# Side-chain replacements in a nanobody against a HicA family toxin

The target was a HicA family addiction module toxin from Candidatus Atribacteria bacterium HGW-Atribacteria-1.

Target sequence: MSKYPIISGKRLIKALLKEGYIVYKGRRGKLGKGSHVSMKHPNNNRIITIVPNTSKDITKGLLATIRRQLNLSKEEFIKILSNS

Starting nanobody, numbered sequentially: QVQLVESGGGLVQAGGSLRLSCAASGNIPKYYVVGWYRQTPGSQRELVATIAMERGVEAGNTNYVDSVKGRFTISGDNAKNTVYLQMSSLKPEDTAVYYCNLYTNDLDRYVSYKYWGQGTQVTVSS

The two are predicted to dock like this:
Amino acid sequence: MSKYPIISGKRLIKALLKEGYIVYKGRRGKLGKGSHVSMKHPNNNRIITIVPNTSKDITKGLLATIRRQLNLSKEEFIKILSNS
Amino acid sequence: QVQLVESGGGLVQAGGSLRLSCAASGNIPKYYVVGWYRQTPGSQRELVATIAMERGVEAGNTNYVDSVKGRFTISGDNAKNTVYLQMSSLKPEDTAVYYCNLYTNDLDRYVSYKYWGQGTQVTVSS
Repeated sequence: MSKYPIISGKRLIKALLKEGYIVYKGRRGKLGKGSHVSMKHPNNNRIITIVPNTSKDITKGLLATIRRQLNLSKEEFIKILSNS
Repeated sequence: QVQLVESGGGLVQAGGSLRLSCAASGNIPKYYVVGWYRQTPGSQRELVATIAMERGVEAGNTNYVDSVKGRFTISGDNAKNTVYLQMSSLKPEDTAVYYCNLYTNDLDRYVSYKYWGQGTQVTVSS
């Protein structure tokens, strides 16, 4: 079973953009404009997540949360992350 | 500002094929998503297929609704900023106006913008 790669918030946002997820105007995050990026599936408004817009690595717990919110298997998510 | 022009629609007999084109012009961003939708009178536009696009790179991930899997293929030509929908084994229930749309992403404003084409009619006779 593959483990999650080490990836920053900014790199995760890029990987999701490459996969075809889009940003949308939602909550802005606690630290002001741009501290978190709301992202959704372009064709299913129920598939949404929020990604920290940071150069710091995302914890494996948060990666798992984001994967579940995007309704992805672990294998699918790891493939997306490897395209960053 | 992005503008989209669909072409390639027409009348075809059941079992036939058509290729739709969606040409994008204007300020095309690095990451965008193009989708084909279709609509019959009195119904909402429904998704057909999507493709994730990155300017300067081969087209990325594609997705299809179940009713068209194996019959329709979406593809992109980044050199021409054009996305295609190859439709094969067409059925009368595929009759609709087909629209392309394009989502752009603005990471400075944390929004996306959606653009639609004018639509192209596809009519499949039995």

All structures and binding outcomes were computed, and none was tested experimentally.

## E54Q, N105V, V111Y and S112T

Together, E54Q, N105V, V111Y and S112T made a far poorer predicted binder than the starting design, the initial running best. In the binder's CDR3, N105 and S112 had hydrogen-bonded to the backbone of target V23. Valine has no polar side chain for such a bond, but the new design could not be placed reliably, leaving the cause uncertain.

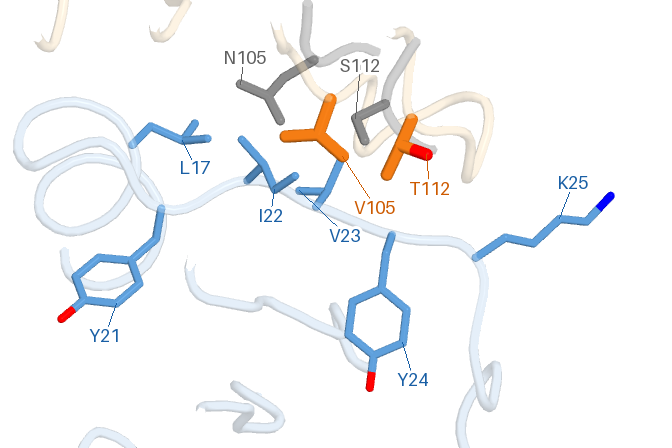
S112T and N105V overlaid on the earlier pose near target L17, I22 and V23, with old side chains gray, new ones orange and target residues blue. Only one of the repeated predictions is pictured each time, with dashes for its possible hydrogen bonds; a bond that most other predictions lack is treated as absent in the text.

## E54D, N105K, D106V and S112F

Predicted binding was much weaker with E54D, N105K, D106V and S112F. No dependable pose emerged. Long lysine and bulky phenylalanine may have fitted badly where the binder's compact N105 and S112 had lain against target I22 and V23.

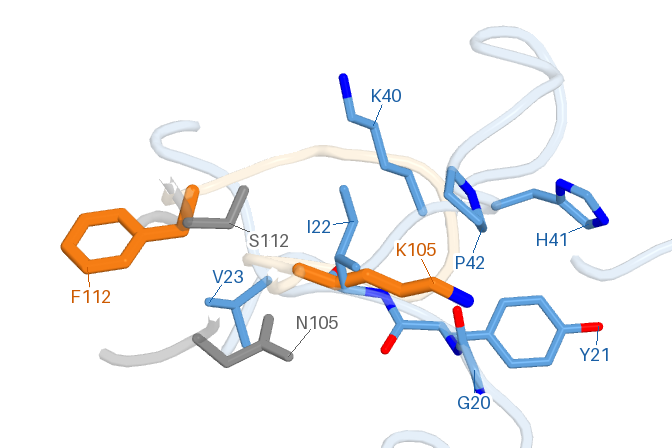
S112F and N105K overlaid on the earlier pose near target I22 and V23.

## A52Q, E54W, D106P and L107N

The set A52Q, E54W, D106P and L107N was computed to be strongly unfavorable. Binder A52 and E54, in CDR2, had only grazed target K18, while L107 had rested on target L17. Larger CDR2 side chains or a polar substitute for leucine could have interfered, though no credible complex showed which.

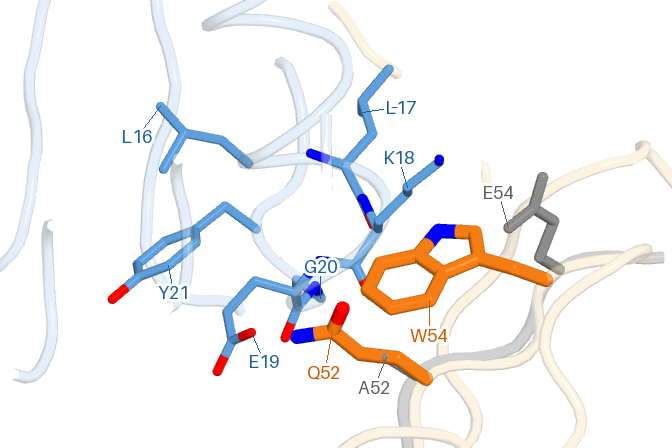
A52Q and E54W overlaid on the earlier pose near target K18, E19 and G20.

## Y31N, L107I, V111F and S112D

Combining Y31N, L107I, V111F and S112D was expected to hurt considerably, and the binder's position became uncertain. Asparagine offered less surface than the CDR1 tyrosine that had covered target L17 and K18, and aspartate put a charge where serine had met the hydrophobic target residues I22 and V23.

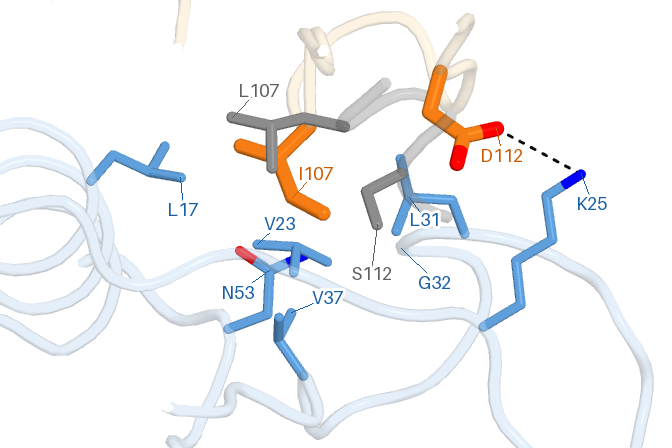
L107I and S112D with target L17, V23 and K25.

## Y31F, D106L, V111T and S112L

With Y31F, D106L, V111T and S112L, the design was a much poorer predicted binder and lacked a trustworthy pose. Phenylalanine preserved the binder's ring at position 31, but leucine at 112 removed a hydroxyl suited to bonding with target V23, one possible source of the decline.

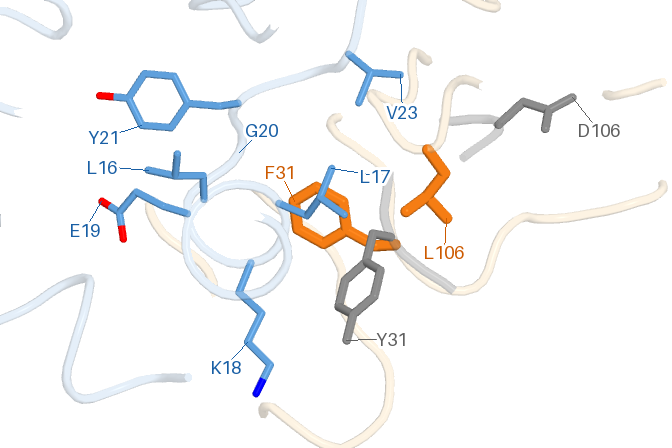
Y31F and D106L overlaid on the earlier pose near target L17, K18 and V23.

## T50S, N105Y, Y110V and S112T

The replacements T50S, N105Y, Y110V and S112T were predicted to be harmful, though less severely than the preceding sets. Binder Y110 had touched target V37 and hydrogen-bonded to target N53, a bond that valine's side chain cannot form. The new contacts could not be established.

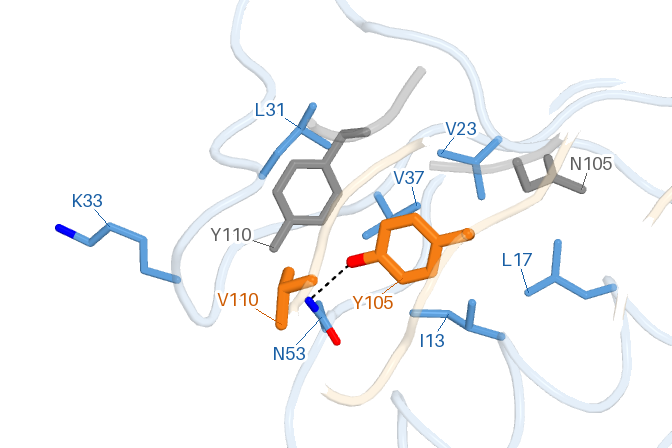
N105Y and Y110V with target L17, V23, V37 and N53.

## Y31W, E54W, L107I and Y110E

Introducing Y31W, E54W, L107I and Y110E greatly weakened predicted binding. Two tryptophans might have crowded the area around target K18, and glutamate lacked the ring that had leaned on target V37. Without a settled pose, both explanations remained conjecture.

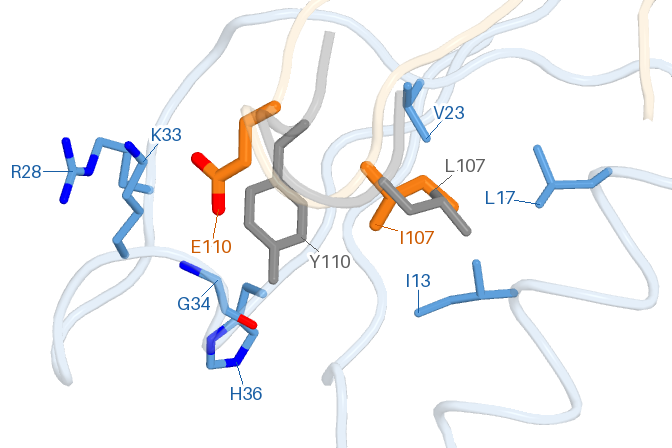
Y110E and L107I overlaid on the earlier pose near target L17, V23 and H36.

## Y31E and L107M

The pair Y31E and L107M was computed to be highly unfavorable and gave no reliable arrangement. Both original binder residues had contacted target L17. Glutamate could in principle pair with neighboring target K18, but hydrophobic cover for the leucine may have mattered more.

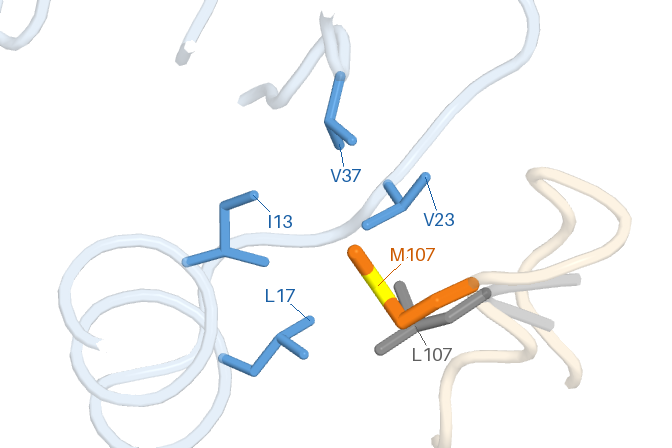
L107M with target I13, L17, V23 and V37.

## V33H, T50Q, N105R and L107F

Making V33H, T50Q, N105R and L107F was expected to hurt badly. Every replacement added bulk, including where binder V33 had sat against target G20 and N105 had reached the backbone of target V23. Crowding was plausible, although the complex was too uncertain to confirm it.

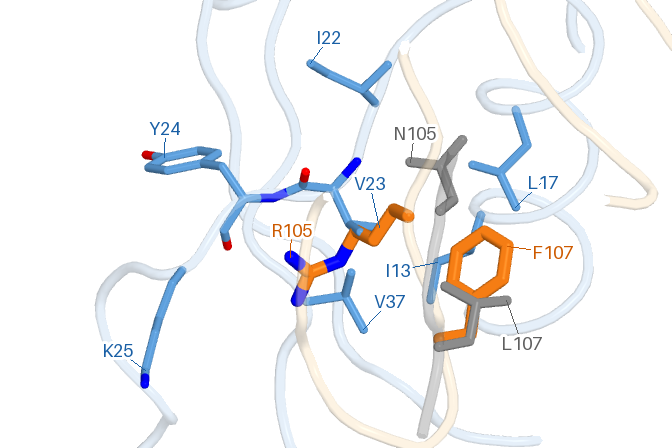
N105R and L107F overlaid on the earlier pose near target L17, I22 and V23.

## Y31E, L107I, V111R and S112M

A far poorer predicted binder resulted from Y31E, L107I, V111R and S112M, with no convincing pose. Arginine introduced positive charge where binder V111 had touched target K25, and methionine removed the hydroxyl beside target V23. The starting design remained the running best.

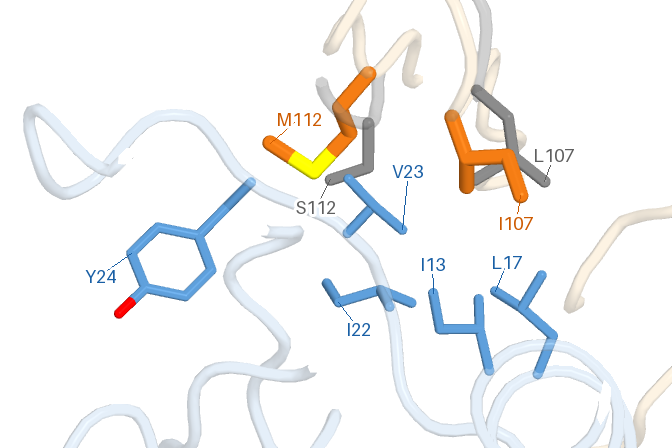
S112M and L107I with target L17, I22 and V23.

## R55A and Y103W

Predicted binding was stronger with R55A and Y103W, and this design became the running best. Binder position 55 had no persistent target contact before or after. W103 lay against target I22 and P42 just as tyrosine had, while binder Y31 lost touch with target K18. These contacts did not explain the gain.

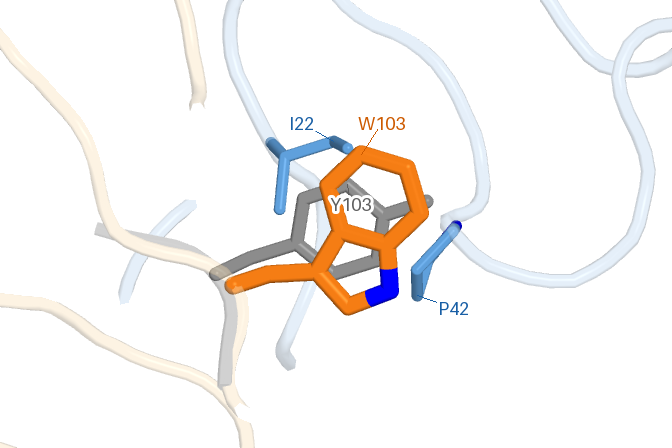
Y103W with target I22 and P42.

## T50F, E54L, W103E and Y110L

Adding T50F, E54L, W103E and Y110L was predicted to be very harmful, so the running best stood. There were new contacts: binder F50 met target H41 and P42, L54 met target K18, and E103 formed a salt bridge with target K40. However, L110 lacked tyrosine's hydrogen bonds to target K25 and N53, and binder S112 lost its backbone pairing with target V23. Loosening of CDR3 may have outweighed the additions.

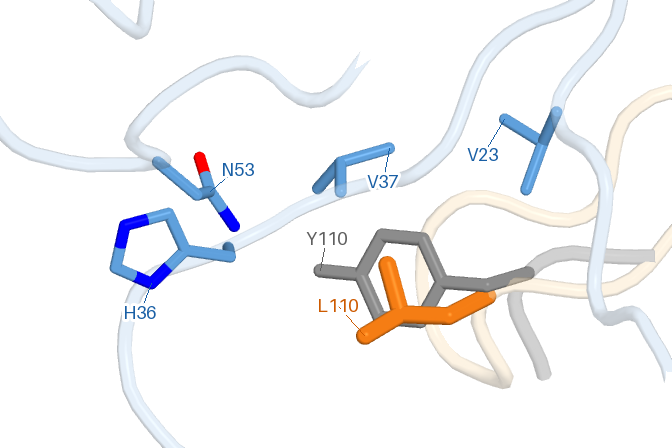
Y110L with target V23, H36, V37 and N53.

## P29S, A52V, G56T and Y110L

The combination P29S, A52V, G56T and Y110L was expected to help, and all four were carried into the new running best. The pose shifted. Binder L110 left tyrosine's site near target V37 and N53 for the helix bearing target I13, K14 and L17, whose nonpolar surfaces suit leucine. Unlike the glycine before it, binder T56 engaged the target, touching K79 and hydrogen-bonding to E19 and N83. Binder S29 and V52 made little or no contact.

In the framework, binder Y37 and N61 lost hydrogen bonds, while T50 in CDR2 gained one to target N43. Since Y110L had also appeared in the preceding design, its value probably depended on its companions and the pose.

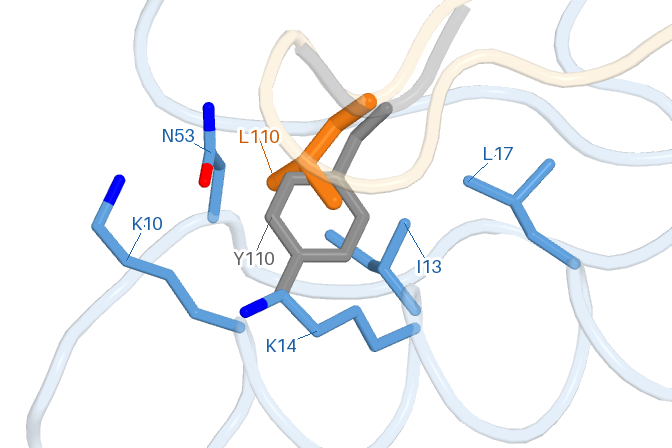
Y110L, with the old binder overlaid on the new pose, near target I13, K14, L17 and N53.

## Y31F and L110Q

Y31F with L110Q gave a poorer predicted binder than the running best. The pose moved again, and binder Q110 abandoned the helix to bond with the backbone at target K25 and H36. Although F31 touched more of that helix than tyrosine had, binder T50 lost target N43 and binder K30 approached the like-charged target K14. This suggested that a hydrophobic residue at 110 helped hold the preferred pose.

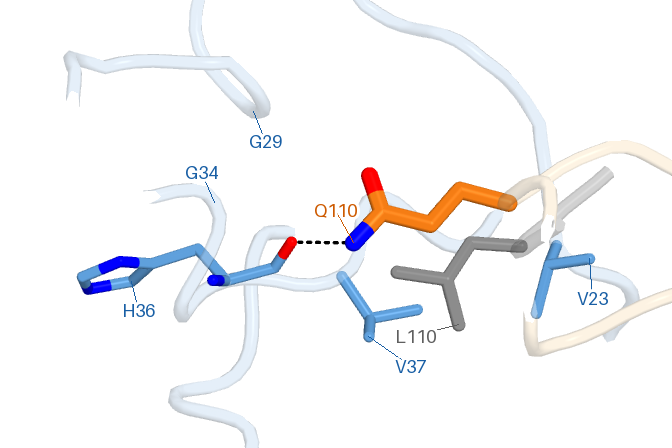
L110Q, with the old binder overlaid on the new pose, near target V23, H36 and V37.

## Y31H and W103Y

Y31H and W103Y were predicted to be harmless but brought no gain, and were set aside. Binder H31 lost steady contact with target K18, and Y103 kept target I22 but not K40. Binder T50 lost its hydrogen bond to target N43, while V52 gained contact with target P42. The smaller rings appeared tolerable together.

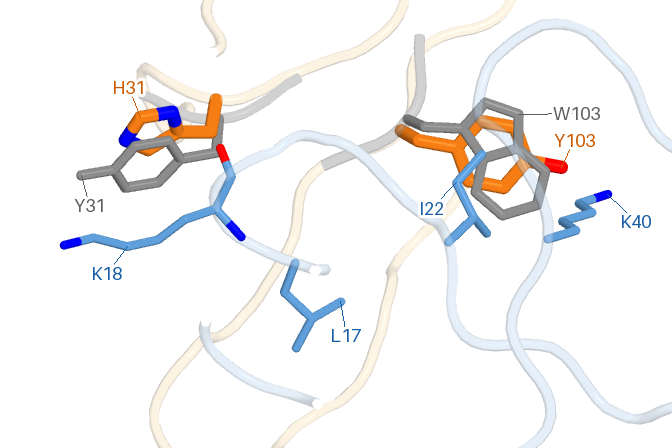
W103Y and Y31H with target L17, K18, I22 and K40.

## W103Y and S112A

Pairing W103Y with S112A was computed to be markedly unfavorable. Alanine paired with target V23 through its backbone but lacked serine's side-chain bond. The pose shifted, and binder A55 and T56 lost their contacts with target E19. Because W103Y had just been tolerated alongside Y31H, the missing hydroxyl was the likelier cause.

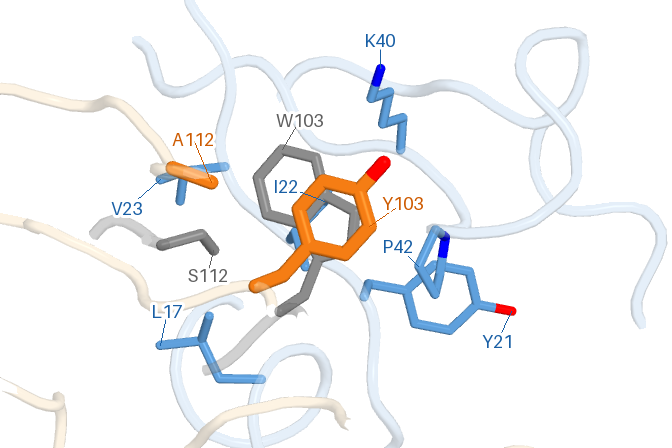
S112A and W103Y with target I22, V23 and K40.

## Y31H, E54N, W103Y and T104L

With Y31H, E54N, W103Y and T104L, predicted binding was stronger, and the design became the running best. Binder H31 retained target K18, and Y103 rested on target I22 while hydrogen-bonding to K40. Binder N54 only brushed target K18, and position 104 still had no lasting contact.

Y31H and W103Y had been neutral as a pair, so the gain appeared to require E54N, T104L or both. Removing negative charge near target E19 or altering the shape of CDR3 might have contributed.

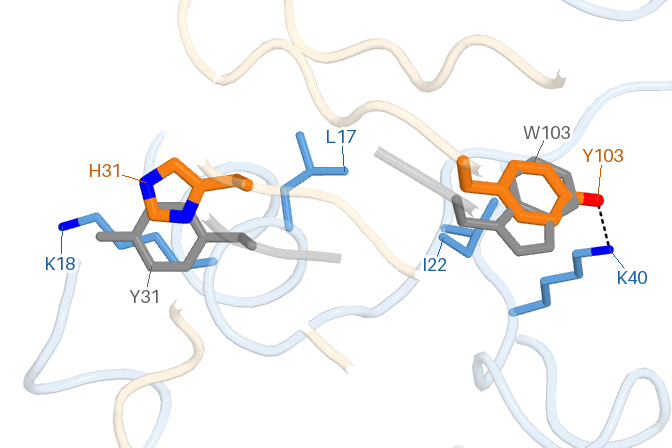
W103Y and Y31H with target L17, K18, I22 and K40.

## V57P, E58T, N105S and L107F

The set V57P, E58T, N105S and L107F was expected to hurt. Binder T58 removed a like-charge pairing with target E19 and hydrogen-bonded to it and to target N83, while F107 kept leucine's contacts. However, P57, lacking an amide hydrogen, lost valine's backbone bond to target E19, and the shorter S105 lost asparagine's bonds to the backbone of target L17 and Y21. Those losses probably dominated.

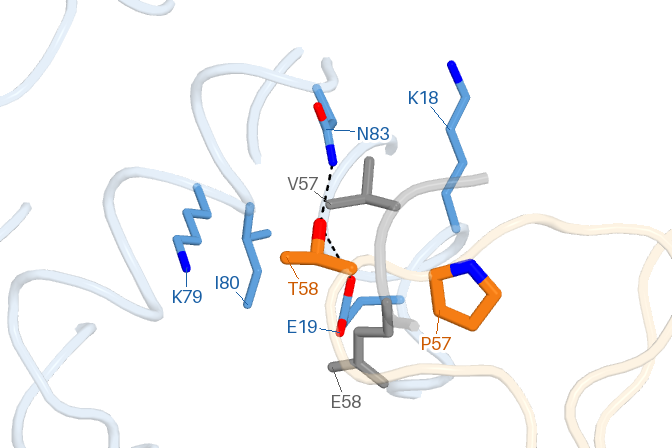
E58T and V57P, with the old binder overlaid on the new pose, near target E19, K79, I80 and N83.

## T56A, E58A, N105D and L110G

T56A, E58A, N105D and L110G left predicted binding far weaker and the pose unresolved. Alanine removed the hydroxyl by target N83, aspartate could not donate hydrogen bonds as asparagine had, and glycine left no side chain against the target helix. Any of these could have contributed.

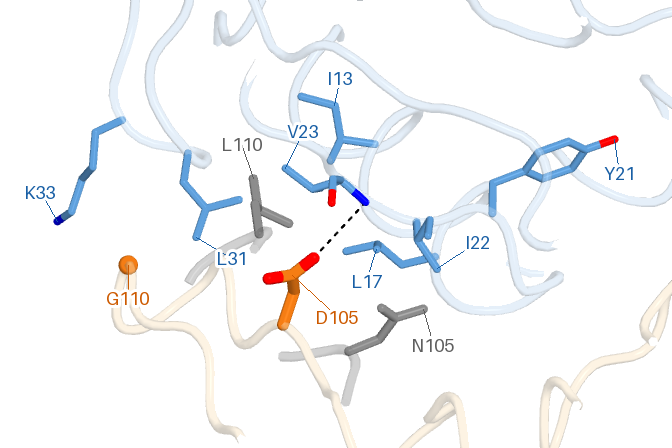
N105D and L110G with target I13, L17 and Y21.

## What the predictions favored

The best design overall came from adding Y31H, E54N, W103Y and T104L. It was a far better predicted binder than the start and had a confidently modelled interface. It carried P29S, Y31H, A52V, E54N, R55A, G56T, T104L and Y110L, with position 103 back to tyrosine.

Final sequence: QVQLVESGGGLVQAGGSLRLSCAASGNISKHYVVGWYRQTPGSQRELVATIVMNATVEAGNTNYVDSVKGRFTISGDNAKNTVYLQMSSLKPEDTAVYYCNLYLNDLDRLVSYKYWGQGTQVTVSS

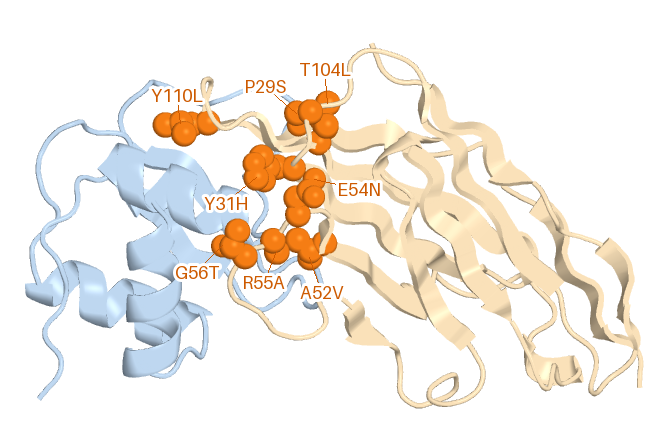
The final complex, with the target pale blue, the binder pale orange and side chains differing from the start as orange spheres.

Because replacements always came in groups, individual preferences remained inferences. The predictions favored leucines at binder 107 and 110 against the target helix around K14 and L17, and an aromatic ring at 103 against target I22. Compact hydrogen-bond donors suited the target's exposed backbone: binder N105 at target L17 and Y21, and S112 at target V23. In CDR2, binder threonines 50 and 56 bonded to target N43 and N83, while the backbone of 57 and 58 held target E19.

The predictions argued against giving up asparagine at binder 105 or serine at 112, placing proline at 57, or putting glutamate at 31. Once the binder had settled against the helix, they also disfavored glutamine or glycine at 110. New contacts, even a salt bridge, did not improve predicted binding in designs that lost CDR3's hydrogen bonds to the target backbone without gaining a better pose.